Mutating an antibody Fv against an ABM domain-containing protein

A lysine on a helix of the target stood out in the starting model, held between the two antibody chains by a glutamate, an asparagine and aromatic rings. Around it lay a largely helical surface that mixed charged and hydrophobic side chains. The target was an ABM domain-containing protein from the Bacteroidota/Chlorobiota group. All structures and binding outcomes described here were computational estimates, and none was measured.

Target sequence: MSIEYIRFKIGEEHQFNFVQAIREACKIIAAYPECLNYEIIQCEEDTTLFVWRIAWTSTDAHLNGFRKDKIFEPFYQLMQPFISFIQEMNHYNKIV

Starting Fv: VH: QVQLQQSGTELKKPGASVKISCKATGYTDPFYFMEWIKQRPGHGLEWIGEIDPFSRLTNYNENFKGKATFTANTSSNTVYMQLSSLTSEDSAVYYCARDEFLFTMDYWGQGTLVTVSA VL: DIVMTQSQKFMSTSVGDRVSVTCKASQNVDDYVAWYQEKPGQSPKTLIYSATTRFSGVPDRFTGSASGTDFTLTITNVQSEDLAEYFCQQADDNTLTFGGGTKLEIK

Residues are numbered sequentially along each chain, not by an antibody scheme. H: and L: mark the heavy and light chains, and residues without a prefix belong to the target. Each design was made from, and compared with, the best one so far, called the incumbent.

1. H:F33L replaced a CDR-H1 phenylalanine that lay against L63 and K68, the lysine introduced above. The mutation was predicted to diminish binding sharply, and the complex could not be modelled reliably. Leucine is hydrophobic too, but it probably could not supply the broad, flat face that a ring offers these side chains.

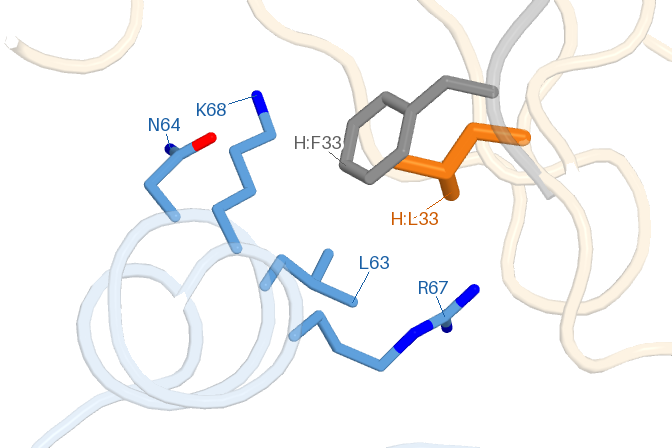
H:F33L beside L63, N64, R67 and K68, with the old side chain in gray, the new one in orange and target residues in blue. The close-ups each come from a single predicted structure, whose polar contacts are dashed; a bond that most other predictions lack is treated as absent in the text.

2. L:Y49L changed a framework tyrosine that rested against E73 and hydrogen-bonded to it. Predicted binding fell steeply, with no trustworthy pose to inspect. Leucine has neither the hydroxyl nor the reach of tyrosine, so it presumably left the carboxylate without its partner.

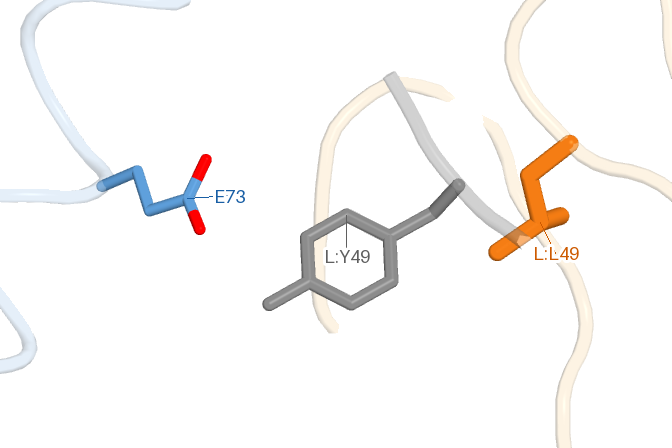
L:Y49L next to E73.

3. H:E100L removed a CDR-H3 glutamate that formed a hydrogen bond with Y76. This was predicted to boost binding, and the design became the incumbent. Leucine lay against Y76, while L:D30 gained a salt bridge to K70. A nonpolar neighbour may suit the tyrosine ring better than a charge that is costly to strip of water.

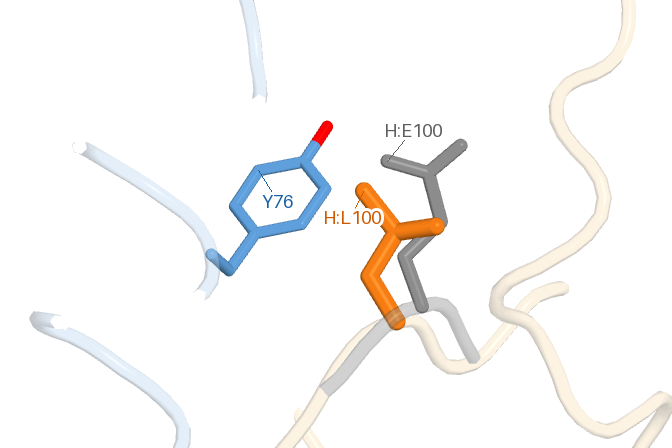
H:E100L next to Y76.

4. H:F31A and H:F101S removed two rings together. H:F31 had touched R67, F72, Y76, I83, I86 and M89, and H:F101 had met F72, E73 and Y76. The pair was predicted to diminish binding and was dropped. Alanine retained only the backbone hydrogen bond to R67. Serine still touched F72 and hydrogen-bonded to E73, but L:Y49 lost its own bond to that glutamate. Reduced hydrophobic burial was the likely cost, though it could not be divided between the mutations.

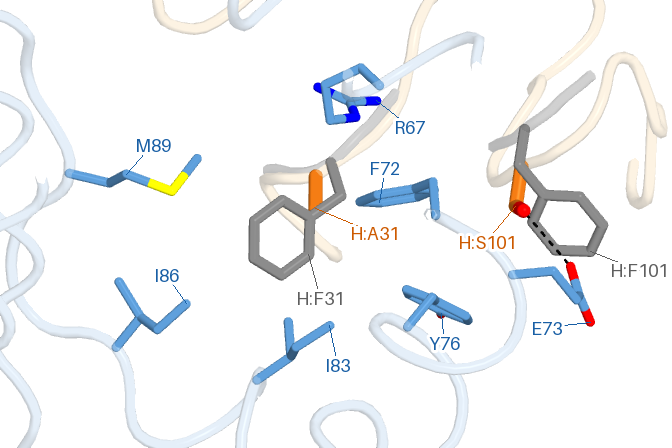
H:F31A and H:F101S among R67, F72, E73, Y76, I83, I86 and M89.

5. H:L57Y enlarged a CDR-H2 leucine that touched L63. Predicted binding was essentially unchanged, so leucine stayed. Tyrosine kept the L63 contact, reached T59 and formed hydrogen bonds to D60 and N64. These additions may have done little more than repay the cost of displacing water.

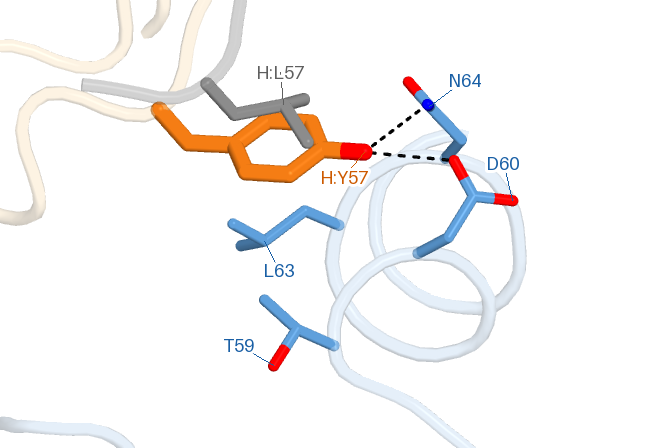
H:L57Y near T59, D60, L63 and N64.

6. H:Y27F and H:F33I altered both ends of CDR-H1. H:Y27 had contacted I83 and S84, with a hydrogen bond to the S84 backbone, while H:F33 lay along L63, R67 and K68. Together they were predicted to diminish binding severely, and no dependable pose emerged. The result echoed design 1, which also put an aliphatic residue at H:33, but the missing tyrosine hydroxyl may have contributed.

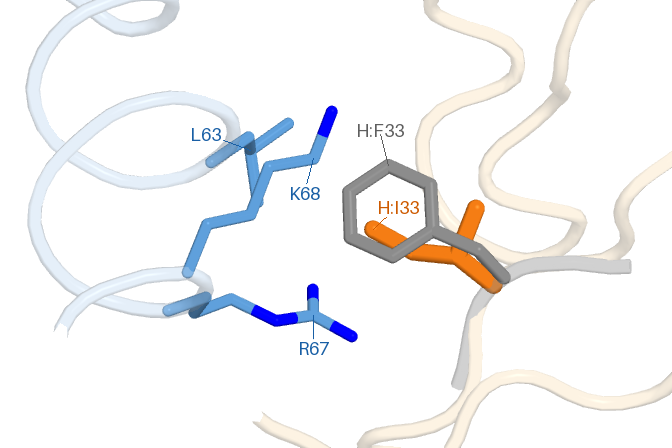
H:F33I beside L63, R67 and K68.

7. H:D52E lengthened a CDR-H2 aspartate that only grazed L63 and R67. A boost in binding was predicted, and the mutation joined H:E100L in the incumbent. Glutamate settled against L63, and H:L102 picked up a contact with D69. The extra methylene probably closed a small gap beside the leucine while preserving the charge.

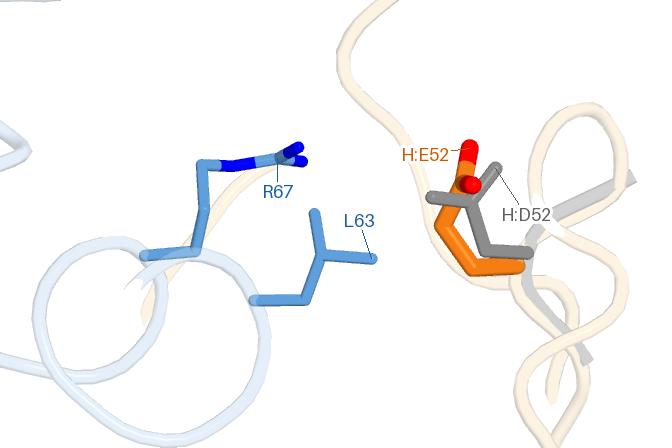
H:D52E near L63 and R67.

8. H:E50I and L:D31G each removed a salt bridge, the first to K68 and the second to K70. Binding was predicted to diminish greatly, and the model of the complex was unreliable. Neither replacement can balance a lysine's charge, which plausibly explained the loss, although the importance of each bridge alone remained unknown.

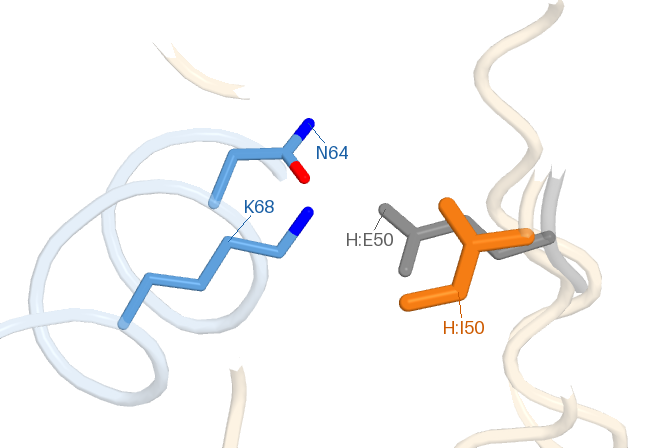
H:E50I near N64 and K68, with the variant superimposed on the earlier design's pose.

9. H:F33W enlarged the ring beside L63, R67 and K68, and H:F54N replaced a residue with no persistent target contact. The combination was predicted to boost binding, and both mutations were carried forward. Tryptophan lay against L63, N64 and K68 and hydrogen-bonded to the L63 backbone. H:N54 bonded to the M89 backbone, and H:F31 came to rest against Y76. An indole offers both an aromatic face and a hydrogen-bond donor, consistent with a preference for rings at H:33, but either mutation could have produced the gain.

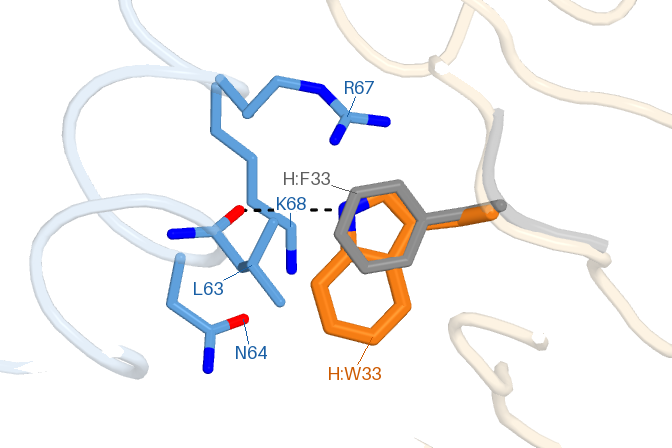
H:F33W beside L63, N64, R67 and K68.

10. H:N59P replaced an asparagine that hydrogen-bonded to N64. It was predicted to diminish binding markedly. Proline merely brushed N64 and K68, while H:W33 lost its bond to the L63 backbone and H:F31 its contact with Y76. Besides removing the amide, proline probably distorted the local backbone and disturbed its neighbours.

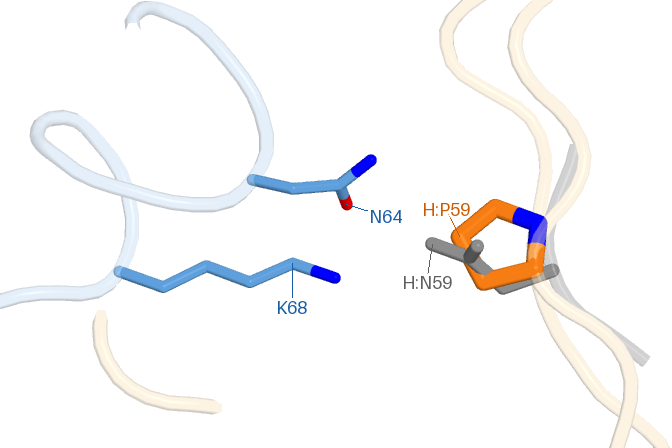
H:N59P near N64 and K68.

11. H:P30V and H:F31N changed adjacent CDR-H1 residues. The proline had touched I83 and M89, and the phenylalanine had spread across R67, F72, Y76, I83, I86 and M89, with a backbone bond to R67. Binding was predicted to be boosted, making this the new incumbent. Valine kept the proline's contacts, asparagine touched L63, and both bonded to R67 through their backbones. H:D29 let go of Y76 and I83, but H:T28 reached I83, and H:Y32 met Y76 with a hydrogen bond. The loop appeared to have reseated, perhaps because removing the proline and the bulky ring allowed a better fit.

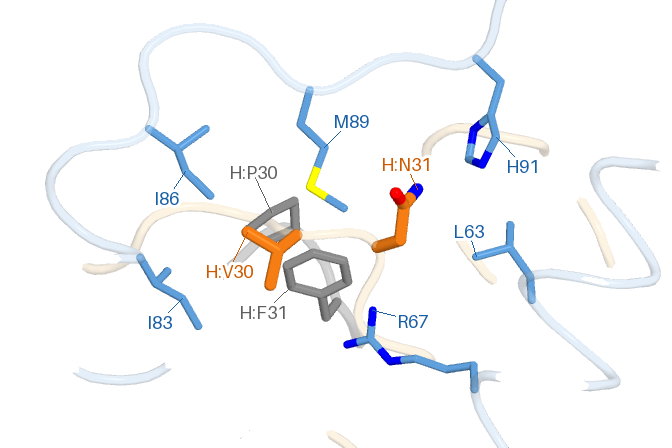
H:P30V and H:F31N near L63, R67, I83, I86, M89 and H91, with the old binder superimposed on the new pose.

12. H:N31F restored phenylalanine in place of the asparagine that touched L63 and bonded to R67 through its backbone. The reversal was predicted to diminish binding. The ring kept that bond and contacted E4, H62, L63, M89, N90 and H91, yet the H:T28 contact with I83, the H:V30 bond to R67 and the H:Y32 bond to Y76 all disappeared. With valine at H:30, asparagine was thus favoured, probably because the ring displaced the rest of the loop.

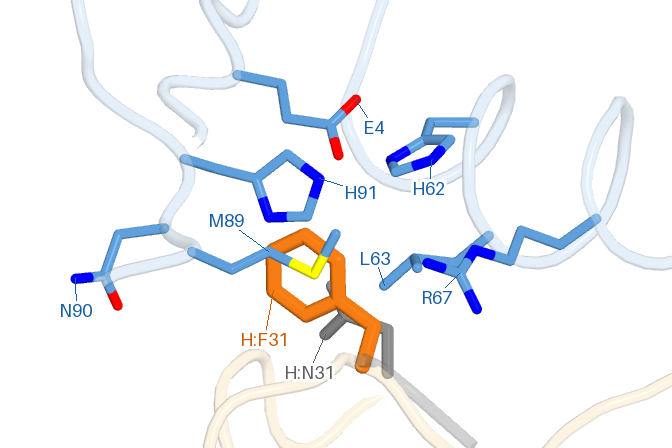
H:N31F among E4, H62, L63, R67, M89, N90 and H91.

13. H:L57Y was tried again in the altered background, where leucine still touched L63. This time a large drop in binding was predicted. Tyrosine met T59, D60 and L63 and bonded to the D60 backbone. H:N54 bonded to the M89 backbone, but H:T28 and H:V30 left I83, and H:V30 lost its bond to R67. Bulk that was tolerated in design 5 may have been incompatible with the new seating of CDR-H1.

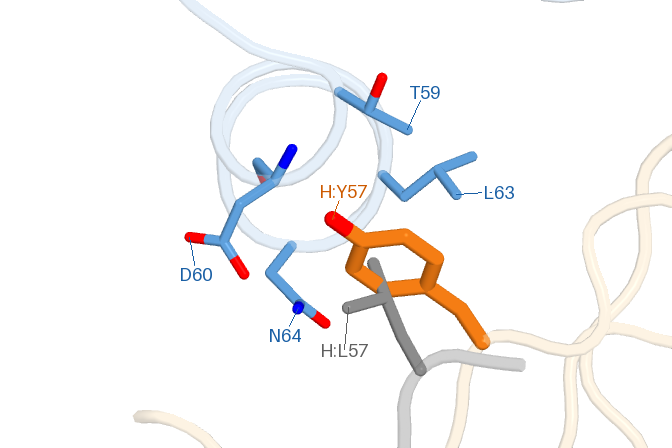
H:L57Y near T59, D60, L63 and N64.

14. L:D93N neutralised a CDR-L3 aspartate that had no lasting contact with the target. Binding was predicted to stay much the same, and the incumbent was retained. Asparagine likewise found no partner, suggesting that this charge mattered little to the interface.

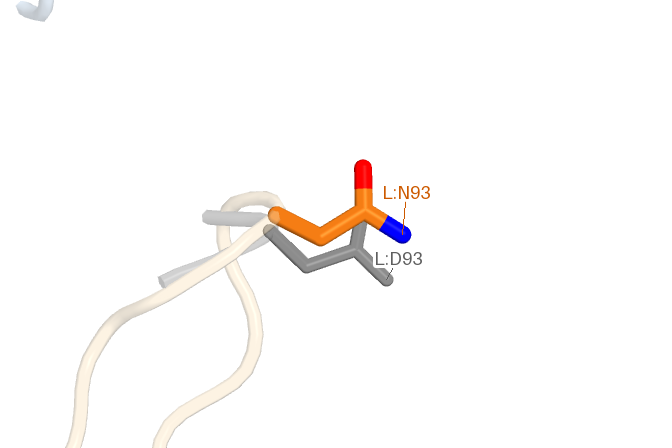
L:D93N, with no target residue close enough to be drawn.

15. H:T28V exchanged a hydroxyl for a methyl group on the threonine touching I83 and I86. The prediction was for greatly diminished binding. Valine made no stable target contact, H:V30 lost I83 and its bond to R67, and H:Y32 lost its bond to Y76. The hydroxyl may have helped to shape the loop, but the target contacts did not explain why it mattered.

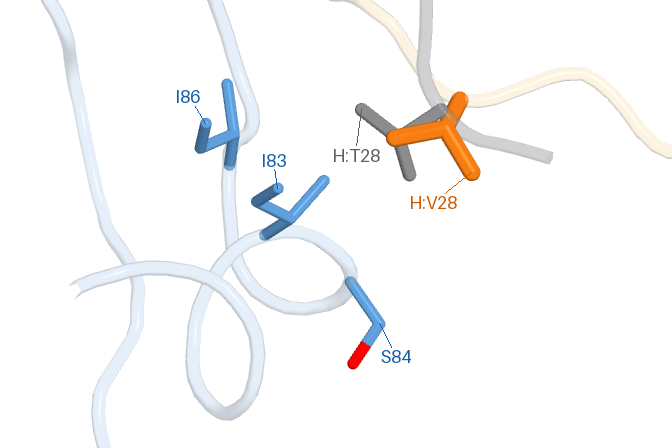
H:T28V near I83, S84 and I86.

16. H:Y32A removed the tyrosine that lay against Y76 and hydrogen-bonded to it, while H:L57Y again replaced the leucine beside L63. Predicted binding diminished strongly. Alanine only skimmed R67, H:Y57 touched T59, D60 and L63, and H:V30 lost its hold on R67, I83 and M89. Because H:L57Y alone had already caused a large predicted loss in this background, the cost of H:Y32A could not be established.

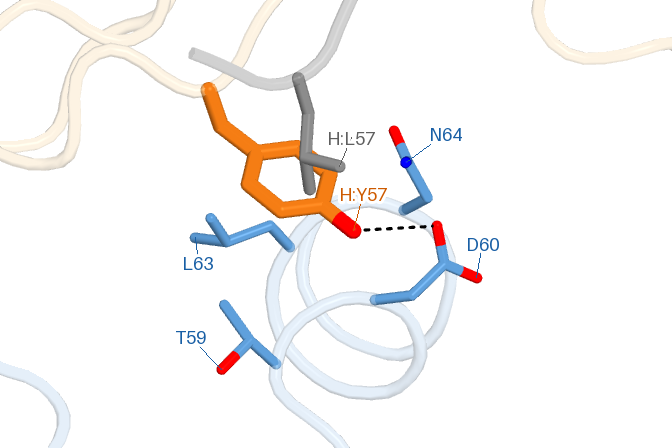
H:L57Y near T59, D60, L63 and N64.

17. H:S55G trimmed a CDR-H2 serine that made only glancing contact with T59 and L63. This was predicted to diminish binding substantially. Glycine had no steady partner. H:D29 formed a salt bridge with R67, H:N31 bonded to E4 and H:R56 to H91, but H:T28 and H:V30 left I83, and H:V30 lost its bond to R67. The serine's own contacts hardly accounted for the result, and added loop flexibility may have shifted the pose.

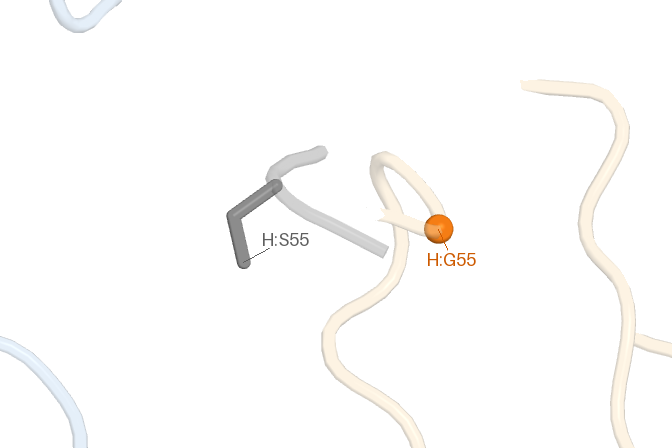
H:S55G, with the old binder superimposed on the new pose and no target residue close enough to be drawn.

18. H:L57G deleted the side chain that rested against L63. Binding was predicted to diminish heavily. Glycine made no sustained contact, and although H:N31 reached M89, H:Y32 lost its bond to Y76. Taken with the tyrosine variants, this suggested that a medium-sized hydrophobic residue covered L63 without pushing the Fv out of position.

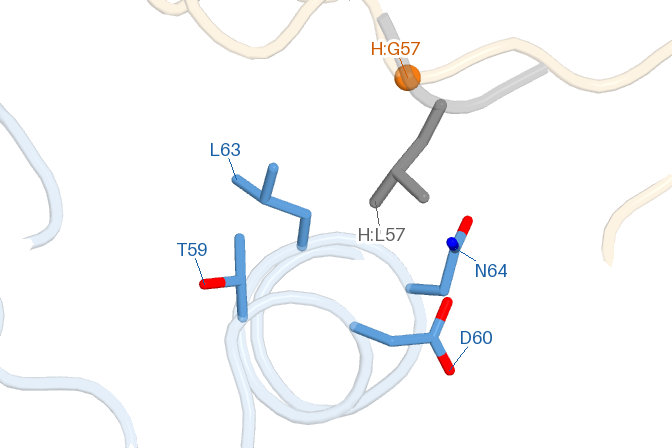
H:L57G near T59, D60, L63 and N64.

The best design overall was design 11, which carried H:P30V, H:F31N, H:F33W, H:D52E, H:F54N and H:E100L. It was predicted to bind far better than the starting Fv, and its interface was modelled with confidence.

Final Fv: VH: QVQLQQSGTELKKPGASVKISCKATGYTDVNYWMEWIKQRPGHGLEWIGEIEPNSRLTNYNENFKGKATFTANTSSNTVYMQLSSLTSEDSAVYYCARDLFLFTMDYWGQGTLVTVSA VL: DIVMTQSQKFMSTSVGDRVSVTCKASQNVDDYVAWYQEKPGQSPKTLIYSATTRFSGVPDRFTGSASGTDFTLTITNVQSEDLAEYFCQQADDNTLTFGGGTKLEIK

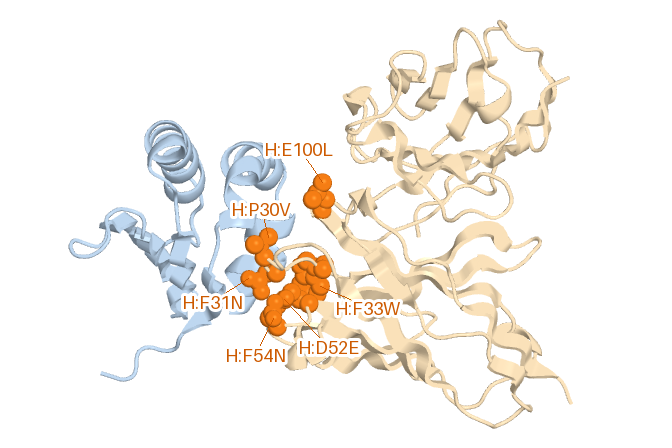
The final complex, with the target in pale blue, the binder in pale orange and side chains that differ from the start as orange spheres.

For this target, the predictions favoured close cover of L63, with an aromatic residue at H:33, glutamate at H:52 and leucine at H:57, alongside the amide of H:N59 for N64. They favoured retaining the acids H:E50 and L:D31 opposite K68 and K70, tested only as a pair, and the tyrosine L:Y49 at E73. Y76 was best served by leucine at H:100, accompanied by the rings of H:Y32 and H:F101, whose separate contributions were not isolated. In CDR-H1, the preferred run of H:T28, H:V30 and H:N31 met I83, I86 and M89 and presented its backbone to R67.

The predictions argued against aliphatic residues at H:33, proline at H:59, glycine at H:55 or H:57 and valine at H:28. Once CDR-H1 had reseated, they also disfavoured the rings tried at H:31 and H:57, where wider local contact came at the expense of that loop's fit.